# Designing a minibinder against a hemerythrin family protein

The target was a hemerythrin family protein from Dechloromonas agitata.

Target sequence: MRITWGPDLQLGHRVIDGQHEELINLLNELDGAVAGDGALLADVLRRLDAYVLFHFSTEESLMRSLHQPEWLAAHRDEHRHFIAQMAAVREQARSCPAETVARLAEYLTQWLREHILVSDRRLVLALNQHAAADRLASTR

Starting binder sequence: MEFSPEEEYLKEIYDELLKLLERIKKRFEEGGDPEELEFLEENFGEFLEELSREFKKERKKKRRKKKKR

Predicted structure:
Amino acid sequence: MRITWGPDLQLGHRVIDGQHEELINLLNELDGAVAGDGALLADVLRRLDAYVLFHFSTEESLMRSLHQPEWLAAHRDEHRHFIAQMAAVREQARSCPAETVARLAEYLTQWLREHILVSDRRLVLALNQHAAADRLASTR
Amino acid sequence: MEFSPEEEYLKEIYDELLKLLERIKKRFEEGGDPEELEFLEENFGEFLEELSREFKKERKKKRRKKKKR
């Protein structure tokens, strides 16, 4: 399964949008790697794991400025759920048929798309509103 | 000394993050925004410190399991 990067996925935060584009590129590489040899698949999964952890860390760092600990905890729970699903994909890739791995990759892709369009959109809106409020407070 | 599966995973992730950092730097050498690079480097450094702390926690857990034998 492939996701086309475009305006419908751009949320309006340069750092987050740039990282979302790279994540989508990695998910598209994963889709192509399922039919390839096992070394290619393992390489893509490692790179995806590393980038996802970095990206989620970036979002959680940005959220700390919003001072909403219950929201941060909920957003982190979404991130930990995805990380757990990634670990399951790695484990199943060792012993499961390529079709099973492909279906799991499809699930991860759809989950990430929904996370971006719903949870991260809410986050970007709050970050932009917070920045605007800070500018008004400092200008009187 | 052999690493546990958890320690080996963290080492693999750390190695991939170092490669990611090099790719980010190369992209900005090709014309990126210097302020964006500075933010990413700071966030990357904080994240690497977090991973280092998680690695130390995993080694402490392994040492405690040995003492409970």

Every structure described here was predicted, and every effect on binding was computed from those models rather than measured.

## Trial 1: F28Y

When F28Y was introduced, the predicted complex with the target was tighter. Position 28, in the binder's first helix, made no steady contact with the target as either phenylalanine or tyrosine. Elsewhere, D33 in the binder's loop lost its salt bridge to target R14. The contacts therefore did not explain the gain. F28Y was carried into the parent sequence, meaning the best design so far, on which each new trial was built and against which it was judged.

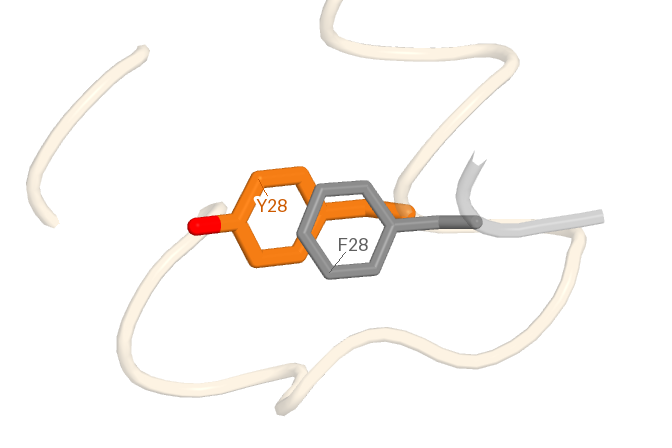
Close-up of F28Y, with the old side chain gray and the new one orange; target residues, blue in close-ups, were too distant to be drawn here. These views use one predicted model apiece and draw its polar contacts as dashes; the discussion ignores those that don't recur across predictions.

## Trial 2: I24V and N43V

Once I24V and N43V were introduced, the design became a tighter binder in the prediction. In the binder's second helix, N43 had formed hydrogen bonds with target S57 and T58. Valine gave these up and rested against both residues and target F54. In the first helix, shortening I24 to valine left it only grazing target F54. Binder E46 also gained a salt bridge to target R64, while binder E16 met target R47 and moved clear of the like-charged D43.

Surface hydrogen bonds compete with water, so a nonpolar contact beside an aromatic ring may have been worth more, although neither mutation was tested alone. Both joined the parent sequence.

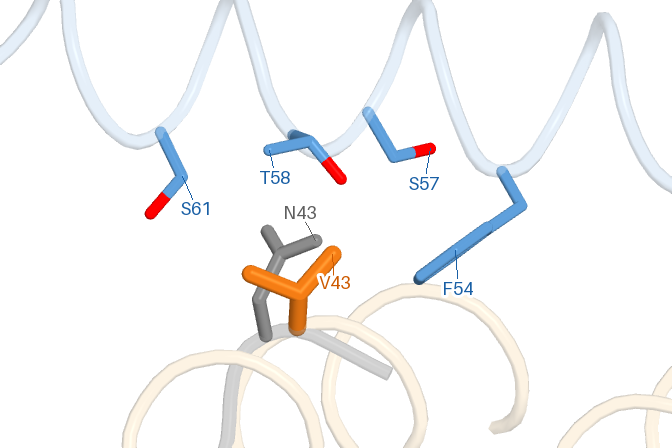
Close-up of N43V with target F54, S57, T58 and S61.

## Trial 3: E16Q and F39Y

Introducing E16Q and F39Y gave a steep decline in predicted binding. In the parent sequence, E16 in the first helix lay against target R47 and A50, and F39 in the second against target T58, S61 and L62. The variant could not be placed reliably on the target, so its contacts were unknown. Removing the charge at 16, adding a hydroxyl to the ring at 39, or both could have been responsible. Neither mutation was kept.

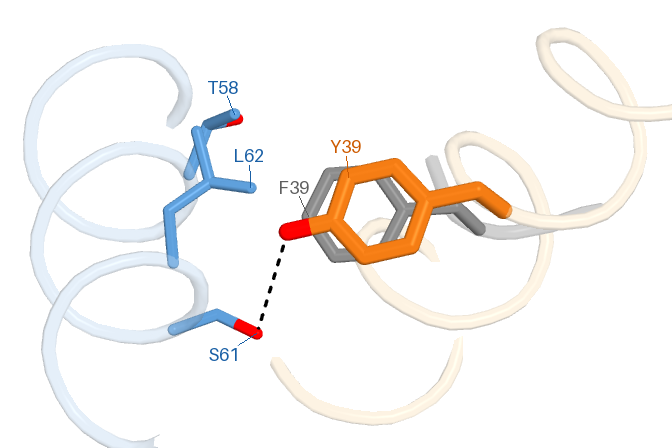
Close-up of F39Y with target T58, S61 and L62.

## Trial 4: E36A

When E36A was introduced, the modelled complex was weaker. E36, in the binder's second helix, had formed a salt bridge with target R14 and leaned on target V15, whereas alanine scarcely reached either. Binder I13 also lost contact with target L53. A new hydrogen bond from binder Y9 to target D49 and a contact between binder L40 and target V15 did not compensate. A lone methyl group was probably too small to cover this part of the target, and the parent sequence retained E36.

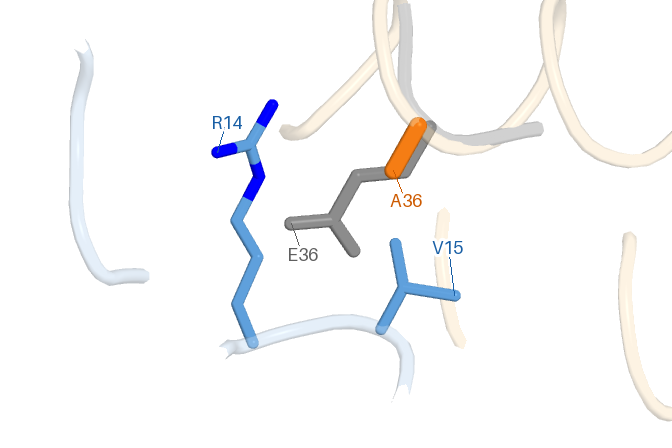
Close-up of E36A with target R14 and V15.

## Trial 5: E16T

Once E16T was in place, the design was predicted to be a weaker binder. Threonine preserved the contacts with target R47 and A50 and added one with target R46, but binder R23 now sat near target R47, bringing positive charges together. A long acidic side chain may have suited these arginines better than a short neutral one. Threonine also branches close to the backbone, which tends to destabilize helices. The mutation was dropped.

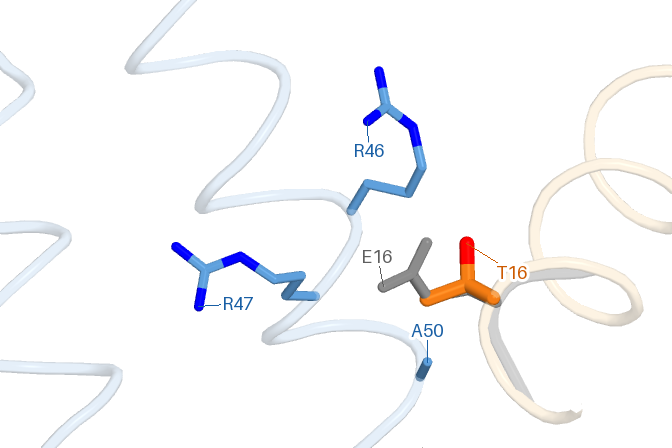
Close-up of E16T with target R46, R47 and A50.

## Trial 6: Y9Q and L20H

Introducing Y9Q and L20H brought a large loss of computed binding. Both positions were in the binder's first helix, where Y9 had rested on target R90 and L20 on target Y51 and F54. No dependable arrangement of the complex emerged for the variant. Glutamine removed a broad ring and histidine put polar atoms in a hydrophobic contact, so either could have done the damage. The parent sequence was unchanged.

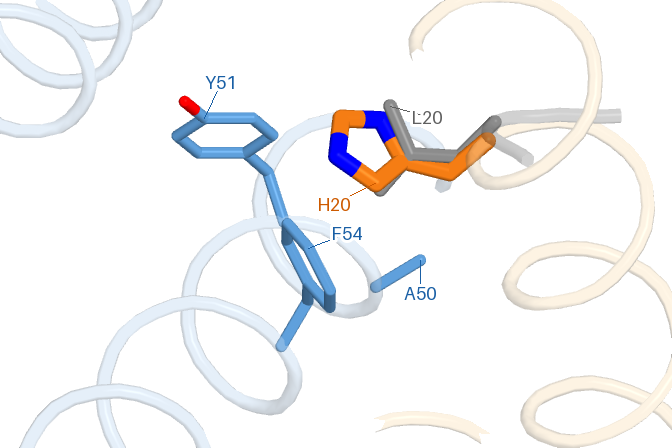
Close-up of L20H with target A50, Y51 and F54.

## Trial 7: E16D

When E16D was introduced, the complex was predicted to be weaker. Aspartate exchanged glutamate's contacts with target R47 and A50 for a salt bridge with target R46. Binder Y9 gained a hydrogen bond to target D49, and binder I13 touched target A50 but lost L53.

Aspartate has the same charge as glutamate, so charge alone was not enough. Like threonine, it is shorter and less suited to a helix, suggesting that reach or helix stability mattered here. E16 stayed.

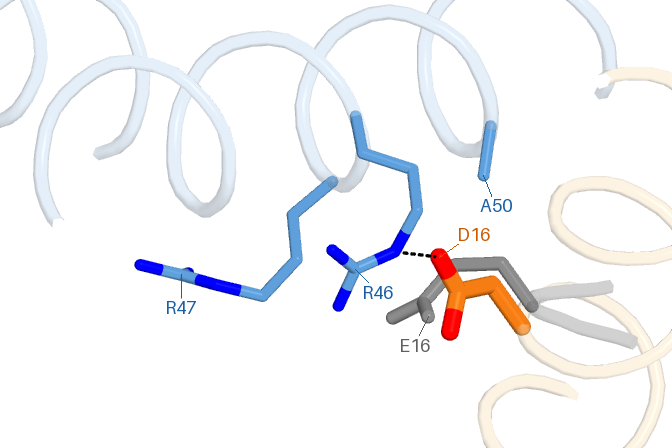
Close-up of E16D with target R46, R47 and A50.

## Trial 8: L20A and E46P

Once L20A and E46P were introduced, the design became a far weaker binder in the model. Binder L20 had covered target Y51 and F54, and binder E46 had paired with target R64; the variant's position was too uncertain to assign contacts. Alanine removed most of a hydrophobic side chain, while proline removed a charge and may have distorted the second helix. Their effects could not be separated, and both were discarded.

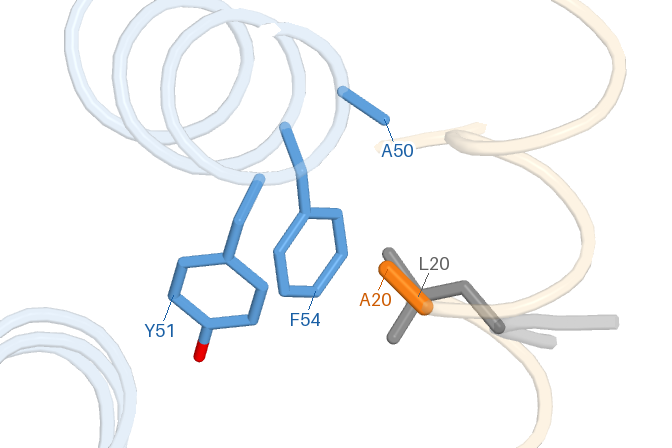
Close-up of L20A with target A50, Y51 and F54.

## Trial 9: E36R and F39L

Introducing E36R and F39L produced a sharp fall in predicted binding. Binder E36 had engaged target R14 and V15, and binder F39 had lain across target T58, S61 and L62. The variant had no trustworthy placement. Arginine might have been repelled by target R14, and leucine might have filled the ring's space poorly, but the trial isolated neither effect. The parent sequence stood.

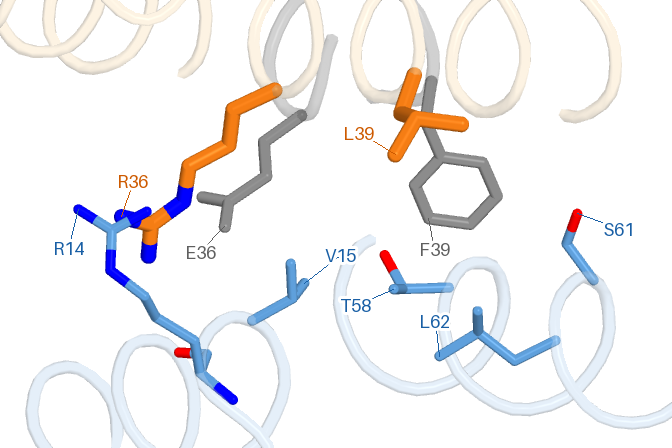
Close-up of E36R and F39L, laid onto the earlier design's pose, with target R14, V15, T58, S61 and L62.

## Trial 10: Y9E and I13G

When Y9E and I13G were introduced, the computed complex was far weaker. In the binder's first helix, Y9 had contacted target R90, and I13 had contacted target D49 and L53. Afterwards, the prediction did not settle on a convincing complex. Glutamate could in principle have paired with target R90, but it lacked tyrosine's ring, while glycine removed a side chain and probably loosened the helix. Either might have contributed, and neither was retained.

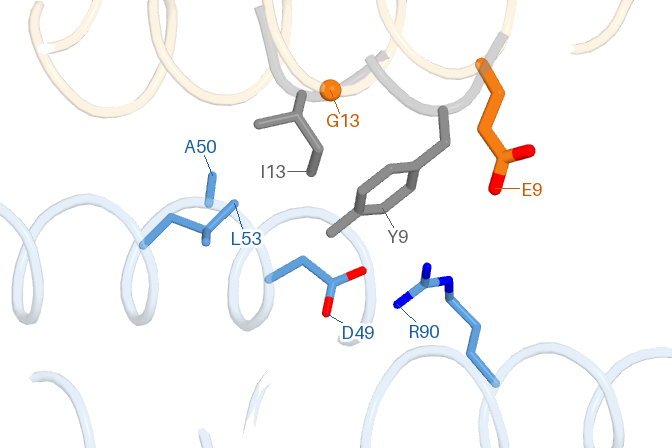
Close-up of Y9E and I13G, laid onto the earlier design's pose, with target D49, A50, L53 and R90.

## Trial 11: E16L and F39Y

Once E16L and F39Y were introduced, the design was expected to be a much weaker binder. With no reliable placement, the fate of the contacts from binder E16 to target R47 and A50, and from binder F39 to target T58, S61 and L62, was unknown. The resemblance to trial 3 cast suspicion on F39Y. However, both trials also replaced E16, where single mutations had already proved costly. This pair was also set aside.

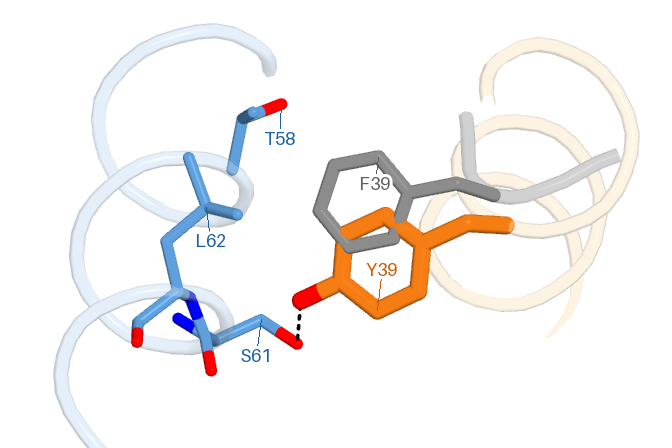
Close-up of F39Y with target T58, S61 and L62.

## Trial 12: E12D

Introducing E12D gave no real shift in predicted binding. E12, in the binder's first helix, had only brushed target R46, and aspartate made fuller contact. Binder I13 gained contact with target A50, but binder E16 approached the like-charged target D43, and binder F47 lost target S57. These small changes may have cancelled out. The parent sequence kept E12.

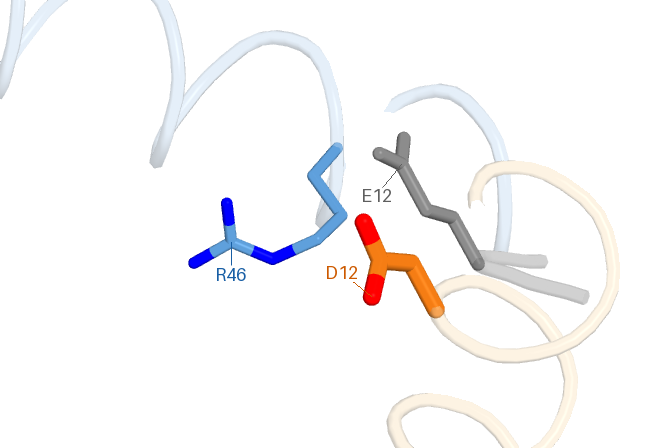
Close-up of E12D with target R46.

## Trial 13: F47L and E50Q

When F47L and E50Q were introduced, the modelled complex was far tighter. In the binder's second helix, F47 had touched target L53 and S57, whereas leucine nestled against target L53 and F54. Binder position 50 made no lasting target contact before or after, and binder I13 lost its contact with target L53.

Leucine may have fitted the hydrophobic surface better than the bulky, flat ring did. Still, removing the charge at 50 could have helped indirectly, so the credit belonged to the pair. Both entered the parent sequence.

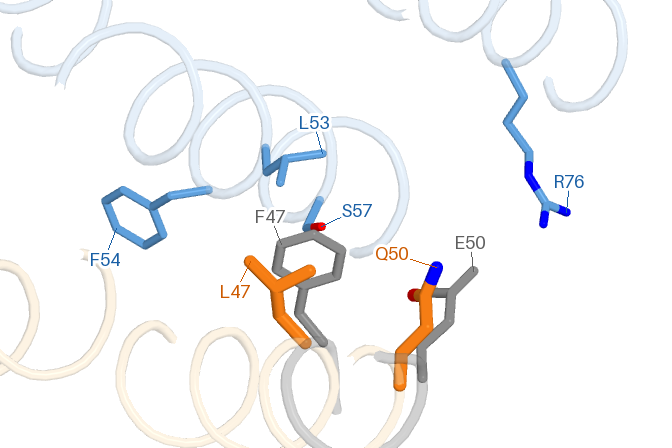
Close-up of F47L and E50Q with target L53, F54, S57 and R76.

## Trial 14: P5E and E8I

Once P5E and E8I were introduced, the design was predicted to be neither a tighter nor a weaker binder. Neither original residue, early in the binder's first helix, had held a steady contact with the target. Binder E5 formed a salt bridge with target R94 but also lay near the negative target E91, while binder I8 stayed out of contact. Attraction and repulsion may have offset each other. Neither mutation was carried forward.

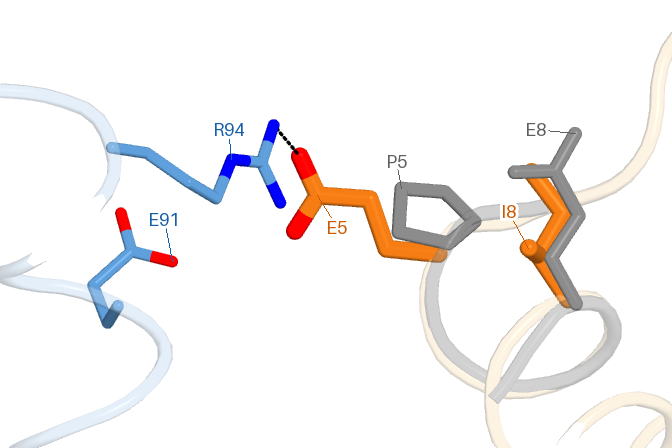
Close-up of P5E and E8I with target E91 and R94.

## Trial 15: P5E

Introducing P5E alone left computed binding about the same. Unlike proline, glutamate again reached target R94, this time without approaching target E91. Repulsion was thus unlikely to be the whole explanation for trial 14. More probably, a salt bridge at the edge of the interface was worth little in either variant. P5 remained.

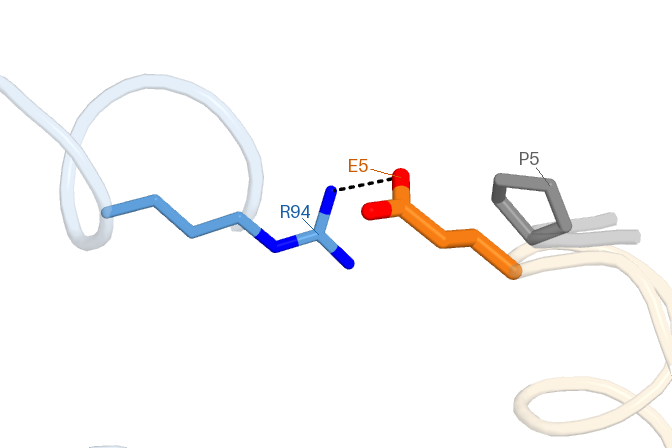
Close-up of P5E with target R94.

## Trial 16: K25R and E36N

When K25R and E36N were introduced, the predicted complex was about as tight as before. Position 25, in the binder's first helix, had no consistent target contact with either residue. Asparagine at 36 lost the salt bridge to target R14 but stayed against target V15, which binder L40 now also touched.

Alanine in trial 4 had largely lost both contacts, so reaching V15 may have mattered more than charge. That inference was tentative, because K25R was present and the parent sequence had since changed. Neither mutation was adopted.

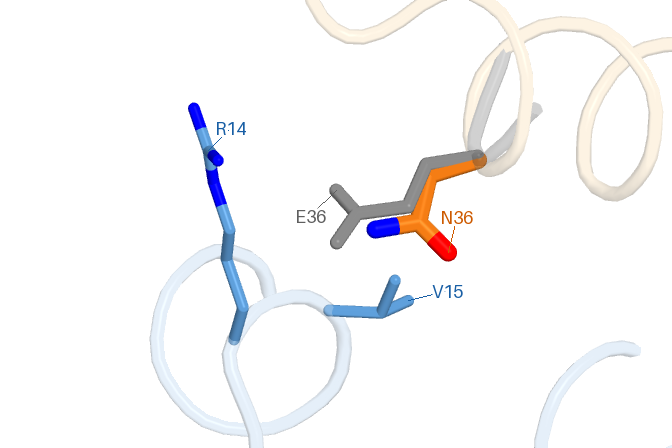
Close-up of E36N with target R14 and V15.

## The final design and what the target favored

The best design came from trial 13 and carried I24V, F28Y, N43V, F47L and E50Q. It was predicted to bind far better than the starting design, with a confidently modelled interface.

Final binder sequence: MEFSPEEEYLKEIYDELLKLLERVKKRYEEGGDPEELEFLEEVFGELLEQLSREFKKERKKKRRKKKKR

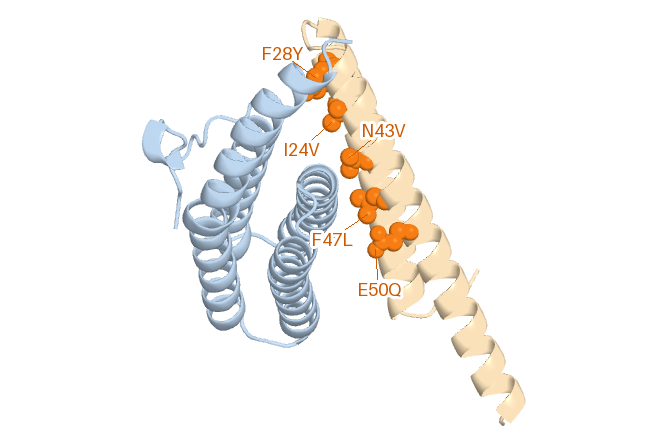
The whole final complex, with the target pale blue, the binder pale orange and the side chains that differ from the start as orange spheres.

The predictions favored a hydrophobic face centred on target F54, which binder L20, V24, L40, V43, F44 and L47 surrounded. Aliphatic side chains at 43 and 47 both reached this ring in improved designs, though each arrived with a second mutation. On one side, binder F39 covered target T58, S61 and L62. On the other, binder I13 and L17 met target A50, and the aromatic binder Y9 rested on target R90.

Around that core, acidic binder residues faced target arginines: E16 paired with R46, D33 and E36 with R14, and E46 with R64. The predictions preferred glutamate at 16 to aspartate or threonine, and appeared to favor a side chain at 36 large enough to reach target V15. An extra salt bridge from binder position 5 brought no clear benefit.

The changes to avoid, by these predictions, were shorter side chains at 16, alanine at 36, and paired mutations that made Y9, I13, L20 or F39 smaller or more polar. Proline at 46, glycine at 13 and arginine at 36 were also suspect, although each was tested only within such a pair.